# Substitutions in a minibinder against a Streptomyces ATP-binding protein

The target is an ATP-binding protein from Streptomyces.

Target sequence: MPMHTSMPTATANPITLCPLITQDVVRHPAPDGVPAPKARARLAYSFTVPGDPRSAAVARHTVRSALYGHDLAVFLDPALQVITELVTCGALFAPGQDLYYSLRWREGILRLVNWDPHSSHSDPVHAAHCTSSRKRLLLLLACVVRECGGTWGITDPTPTTEGTKVWADLPETGAKTYGKRHC

Starting binder sequence: SEETRKAIEELAEILLEEVEYRLDAGLAKGLTKENLVDMYSAIVAYFFILEGYTVKTSKEISGNSATFTLVVSAEEDGKEVSVTLDIEISSKN

Predicted structure:
């Protein structure tokens, strides 16, 4: 059993302001004509969880906090389900390895992206089987995204880009009516 | 050993909670009980296999309900330690 792959316990986050880090974090400091104080102006979070069955719950907590912090709770229910399916799928395809997620909102669309380090197979038959298996595992994600009127997909690795991306776009208009349709 | 049994039961609690989180959503979105049983029994079994356990699965699908059962086992000192997990998906609500 891998005894060295346990997720690190949350440790203190020392905040030390570095000019280079501060410059990278400052996004559009209130230039003329751009409303800087609006909480919904931009959401762009990235986070990592281990390929572990415990990680879906952690990811849900992270997504919930980000959505509330940016006044995007309209997305909560569909986004929590999407992230749950993404993490579970990633943990099965890259067990014990780091899984990377991106949560971004722009102009009414919330995008969730999973990246896992599962490499492409050199054998085309195995590669096709691997992709098909992911699609079967993502059936619920597909249903949630369709109900929101969104889109989703799998981007296979390329020779210069390792890993597999699974992404979902959720329109705000569809999120407002999510769960109110009878399926 | 008792330690092994407790480890299996702790992981089972995590996995079953995640299964429960998905069951109502899956049924509400029109996935069949068979889809859910096949998908989630494989997911739970795979996570136990990754931890080094032996897993046997079975399912029973009837008109109003579906169940899947996992027998999760490990061998210690020539003796088998096993835990049986039953998950029911009822046509409900």
């Amino acid at each position: 059993m891998p005894m060295h792959t346990s997720m690190p316990t949350a440790t203190a986050n020392p905040i030390t302001l570095c000019p280079l880090i501060t410059q990278d974090v400052v996004r559009h400091p209130a230039p003329d004509g751009v409303p800087a104080p609006k909480a919904r102006a931009r959401l762009a979070y990235s986070f990592t969880v281990p390929g572990d069955p415990r990680s879906a719950a952690v990811a849900r907590h992270t997504v919930r906090s980000a959505l509330y912090g940016h006044d995007l709770a309209v997305f909560l229910d569909p986004a929590l389900q999407v992230i749950t399916e993404l993490v579970t799928c990633g943990a099965l395809f890259a067990p014990g390895q780091d899984l990377y997620y991106s949560l971004r909102w722009r102009e009414g669309i919330l995008r969730l992206v999973n990246w896992d380090p599962h490499s492409s197979h050199s054998d085309p038959v195995h590669a096709a089987h691997c992709t098909s298996s992911r699609k079967r595992l993502l059936l619920l994600l597909a249903c949630v995204v369709r109900e929101c009127g969104g889109t989703w997909g799998i981007t296979d690795p390329t020779p210069t880009t390792e890993g597999t991306k699974v992404w979902a776009d959720l329109p705000e208009t569809g999120a407002k009516t999510y769960g109110k349709r009878h399926c | 050993s008792e330690e092994t049994r407790k480890a299996i039961e702790e992981l089972a609690e995590i996995l079953l909670e995640e299964v429960e989180y998905r069951l109502d959503a899956g049924l509400a979105k029109g996935l069949t009980k068979e889809n859910l049983v096949d998908m989630y029994s494989a997911i739970v079994a795979y996570f136990f296999i990754l931890e080094g356990y032996t897993v046997k699965t079975s399912k029973e699908i009837s008109g109003n309900s579906a169940t899947f059962t996992l027998v999760v086992s490990a061998e210690e000192d020539g003796k088998e330690v096993s835990v049986t997990l039953d998950i029911e998906i009822s046509s409900k609500n």

Every structure here, and every gain, loss or tie, is a computational estimate rather than a measurement.

## Around target P53 and L92

L11M, in binder helix 1, leaves predicted affinity about the same. The leucine only grazes target P53, while methionine rests against it. Binder I14 also picks up that proline, but binder Y46 loses target L92. These small hydrophobic changes may offset each other, and the starting sequence remains the working design.

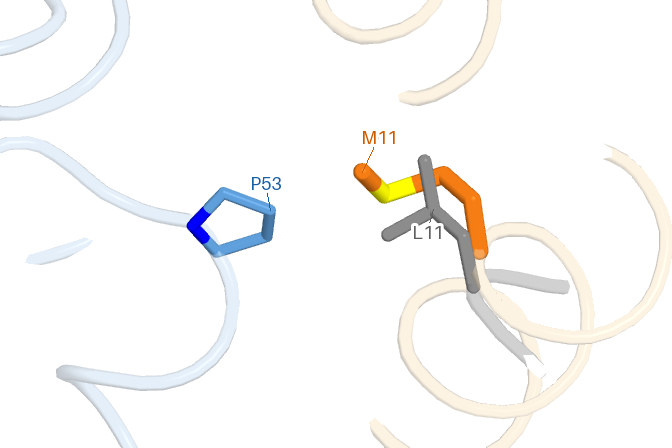
L11M beside target P53, with the old side chain in gray, the new one in orange and the target in blue. Dashes in these pictures mark polar contacts in a single prediction; only those that persist from model to model count as bonds in the text.

G52K scores level with the working design. Neither glycine nor lysine makes a lasting target contact from this binder loop, so the added charge probably has nothing to act on. The substitution is not kept.

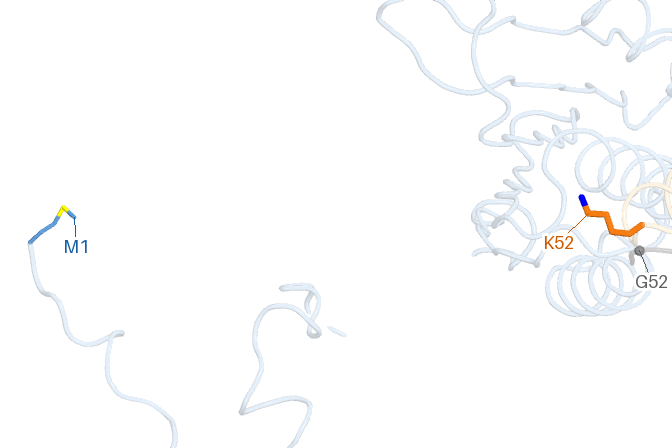
G52K, shown with target M1.

With Y46V, in binder helix 2, predicted affinity decreases. Both side chains lie against target L92, so the contacts alone don't explain the loss. Valine offers less surface and is less favorable in a helix, and either could contribute. The tyrosine stays.

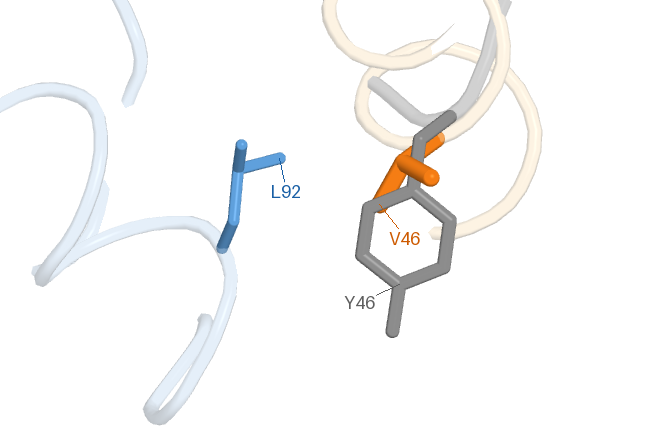
Y46V next to target L92.

E51R, also in helix 2, makes no appreciable difference to predicted affinity. The glutamate has no stable partner on the target, and arginine only brushes target D52 and P53, forming no salt bridge with the aspartate. Nearby, hydrophobic contacts change hands: target T88 passes from binder I43 to F47, and target L92 from binder Y46 to L50. The working design is unchanged.

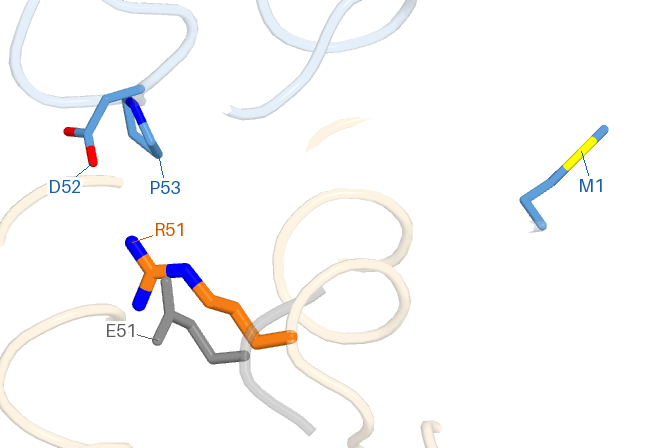
E51R with target M1, D52 and P53.

The variant I14D+A28W+M39S scores below the working design. In helix 1, binder D14 keeps the isoleucine's contact with target R54 and adds a salt bridge, while W28, like the alanine, stays off the target. In helix 2, binder M39 lies against target L137, whereas serine only skims target L140.

The pose also shifts. Binder Y40 reaches target L140, and binder Y46 meets target L137 and hydrogen-bonds to R136. Meanwhile, binder R22 loses its hydrogen bond to the target T84 backbone and its packing against T88, and binder K29 leaves target L140. No single substitution can be blamed, but a new salt bridge evidently doesn't guarantee a predicted gain. All three are dropped.

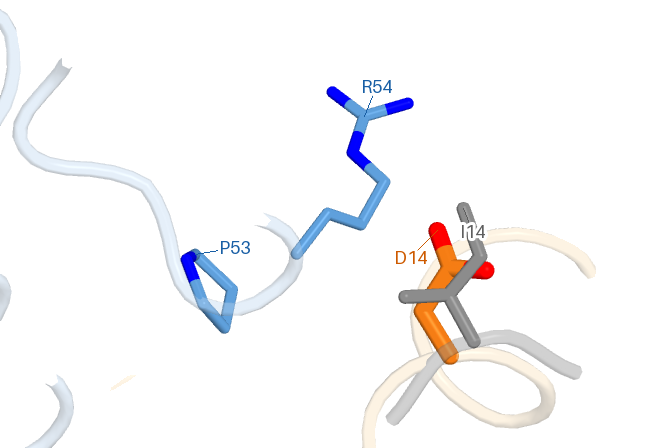
I14D near target P53 and R54.

## Helix 1 and the loop that follows it

K29M brings a predicted gain. The binder's lysine lies along target L140, C143, E147 and Y178, forming a salt bridge with E147. Methionine gives up the bridge and keeps the same neighbors. Since these are mostly nonpolar, a flexible, uncharged side chain plausibly suits them better than one whose charge must be partly stripped of water.

Elsewhere, binder I14 gains target P53, binder L31 loses target L140, and target T88 and L92 again switch to binder F47 and L50. That switch also accompanies the neutral E51R, so it is unlikely to explain the gain. K29M joins the working design.

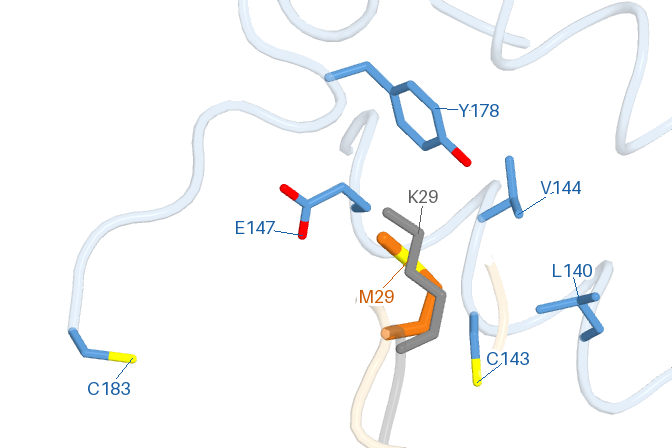
K29M among target L140, C143, V144, E147, Y178 and C183.

Predicted affinity decreases with L31Y, in the binder loop after helix 1. Leucine touches target L139, while tyrosine moves over to target C143. Binder Y21 also loses target Q81, and binder R22 loses target L140, suggesting that in this sequence the larger ring unsettles how helix 1 sits. The variant is set aside.

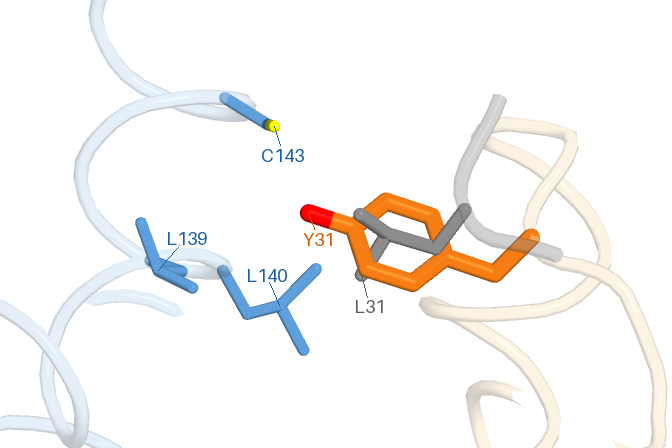
L31Y with target L139, L140 and C143.

Y21E, in helix 1, gives a predicted loss. The binder's tyrosine spreads across target R60, Q81 and T84, but glutamate hardly reaches R60, and binder A25 loses target Q81 as well. Although the charges are complementary, no salt bridge forms to replace the ring's broad packing surface, which seems to be what this site favors. Y21 is retained.

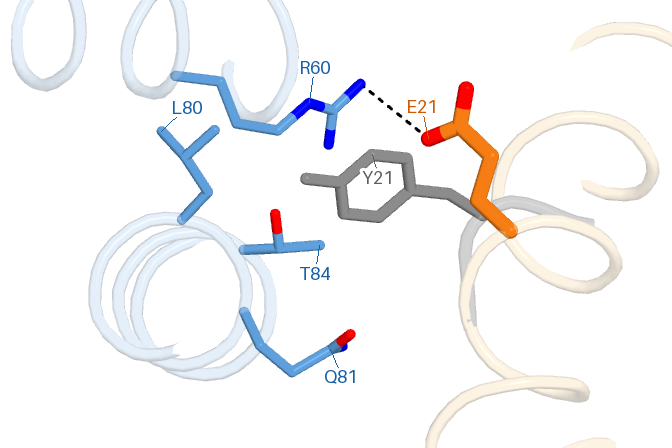
Y21E facing target R60, L80, Q81 and T84.

I14V+L31Y+N35E scores about even with the working design. Binder V14 touches target P53 and R54 just as isoleucine does, and binder Y31 again trades target L139 for C143. Position 35, in binder helix 2, has no lasting contact before or after, and binder I43 loses target L92. The penalty of L31Y alone is absent, so one or both companions may compensate, though the contacts don't show how. The combination is not adopted.

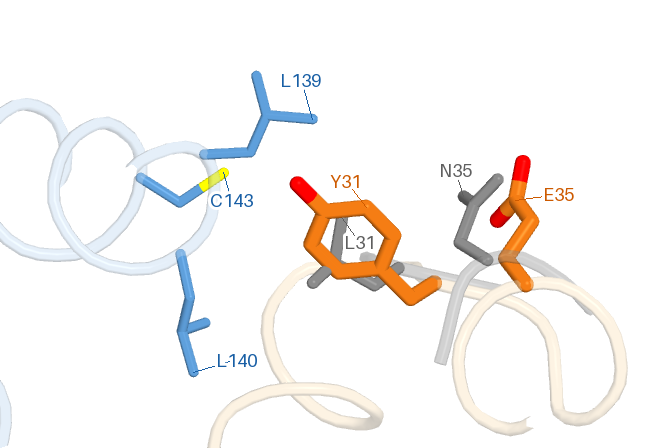
L31Y+N35E, drawn with target L139, L140 and C143.

With D24P, predicted affinity increases. Neither residue at this helix 1 position engages the target, and the only added contact is between neighboring binder A25 and target L140. Proline is usually costly within a helix because it lacks a backbone NH for hydrogen bonding. Here it may bend the helix toward a better fit, although removing the negative charge could also matter. The working design now carries D24P+K29M.

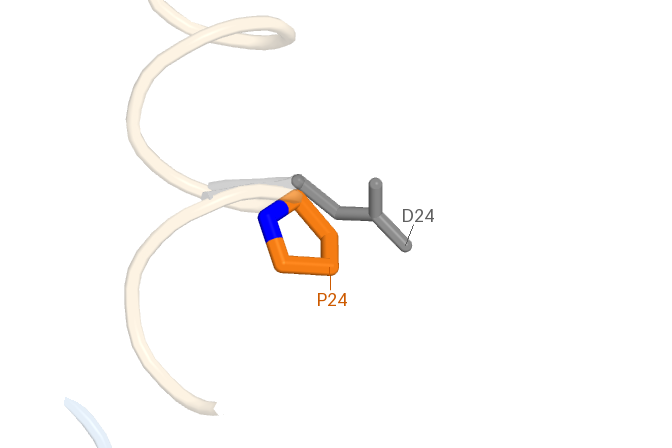
D24P, with no target residue near enough to be drawn.

## The two helices where they meet target P53

F47V, in helix 2, scores far below the working design. The binder's phenylalanine spans target P53, T88, A91 and L92, while valine reaches only P53. Binder I43 takes over target T88, and binder I14 loses target P53. The ring probably fills a largely hydrophobic patch that a short, branched side chain cannot cover, and F47 stays.

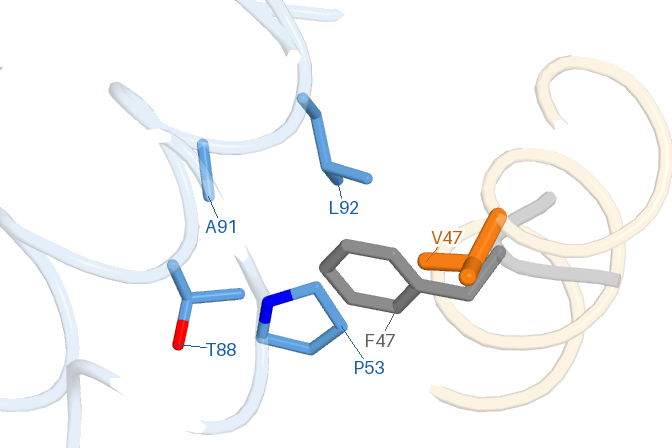
F47V with target P53, T88, A91 and L92.

I14V on its own is neutral for predicted affinity. Both side chains contact target P53 and R54 from helix 1, and nothing changes elsewhere. Isoleucine's extra carbon appears to contribute little, in contrast to the ring at binder position 47. The working design keeps I14.

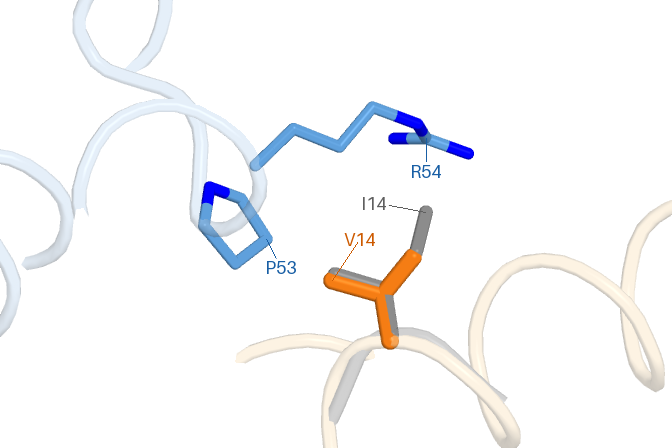
I14V beside target P53 and R54, with the old binder superimposed on the new pose.

## The patches around target L140 and R60

L31Y+N35E+Y40L scores above the working design. Where binder L31 touches target L139, the tyrosine now hydrogen-bonds to the backbone of target L140. Binder position 35 stays clear of the target, and Y40L, in helix 2, removes a glancing contact with target L140. Along helix 1, binder E17 gains a salt bridge with target R60, binder Y21 adds target L80, and binder M29 picks up target L140. Binder L15 and I43 lose target P53 and L137, respectively.

L31Y has thus appeared in a loss, a tie and a gain, and only in the gain does it make this hydrogen bond. A smaller residue at binder position 40 may give the tyrosine room, but Y40L is not tested alone, and the earlier Y31 variants also lacked P24. Credit belongs to the combination, and all three substitutions are carried forward.

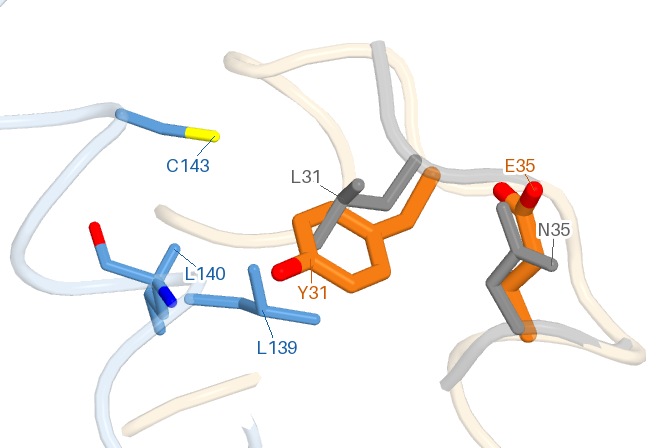
L31Y+N35E in a view that includes target L139, L140 and C143.

Y21K produces a large predicted loss. In the working design, the binder's tyrosine covers target R60, L80, Q81 and T84. With lysine, the binder cannot be placed reliably, so there are no new contacts to interpret. Losing the ring is a likely cause shared with Y21E, and a positive charge near target R60 may add repulsion. The variant is discarded.

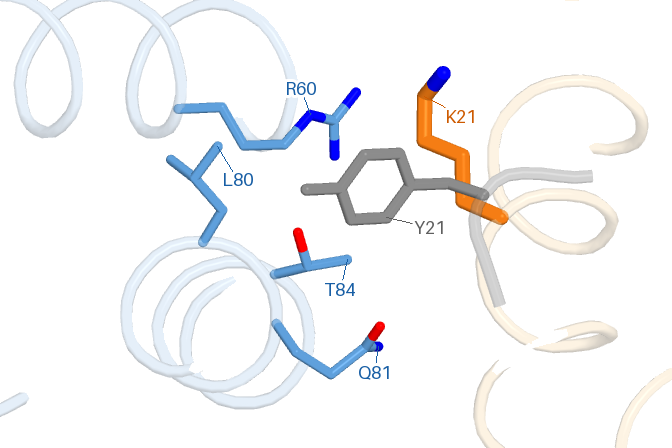
Y21K with target R60, L80, Q81 and T84.

For Y21K+M29K+L50T, predicted affinity decreases sharply. Beforehand, binder Y21 covers the patch just described, binder M29 lies against target L140, C143, E147 and Y178, and binder L50 meets target L92 and P95 from helix 2. All three become more polar, and the modelled complex is too uncertain to assign contacts. Y21K alone already causes a large loss, so this says little about the other two substitutions. None is kept.

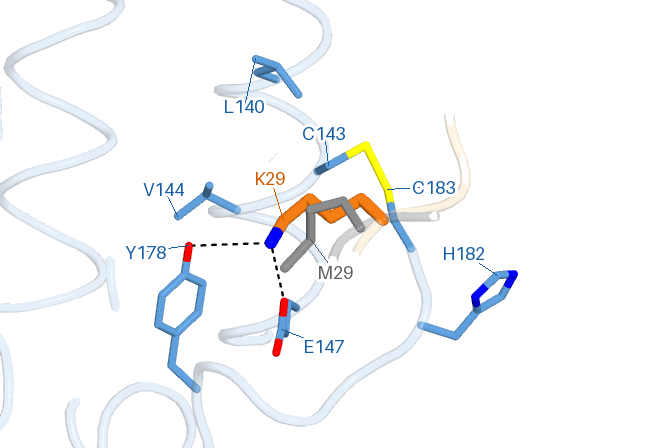
M29K among target L140, C143, V144, E147, Y178, H182 and C183.

## The whole interface

The best design overall carries D24P+K29M+L31Y+N35E+Y40L. Its predicted affinity is far above that of the starting binder, and its interface is modelled with confidence.

Final binder sequence: SEETRKAIEELAEILLEEVEYRLPAGLAMGYTKEELVDMLSAIVAYFFILEGYTVKTSKEISGNSATFTLVVSAEEDGKEVSVTLDIEISSKN

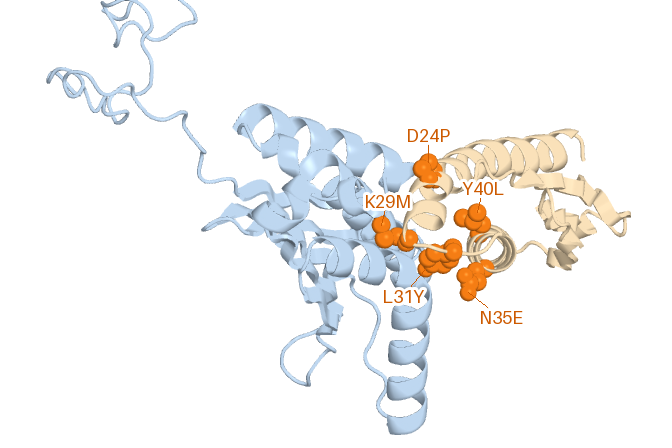
The final complex, with the target in pale blue, the binder in pale orange and side chains that differ from the start as orange spheres.

The predictions favor broad aromatic side chains at three binder positions: Y21 across target R60, L80, Q81 and T84; F47 over target P53, T88, A91 and L92; and Y46 against target L92 and L137. At binder position 29, they prefer uncharged methionine to lysine, even at the cost of a salt bridge. Binder Y31, hydrogen-bonded to the target L140 backbone, is favored only in the sequence that also has P24, E35 and L40.

In the model, binder E17 and E18 pair with target R60, binder R22 bonds with target E85 and T88, and binder L50 covers target L92 and P95, though no variant isolates their contributions. Binder positions 11, 14, 51 and 52 tolerate the single substitutions tried, without predicted benefit.

The predictions argue against shrinking binder positions 46 or 47 to valine, putting either charge at 21, or introducing Y31 by itself. They favor a binder that keeps the target's nonpolar patches well covered, with aromatic rings at 21, 46 and 47 and a flexible hydrophobic side chain at 29.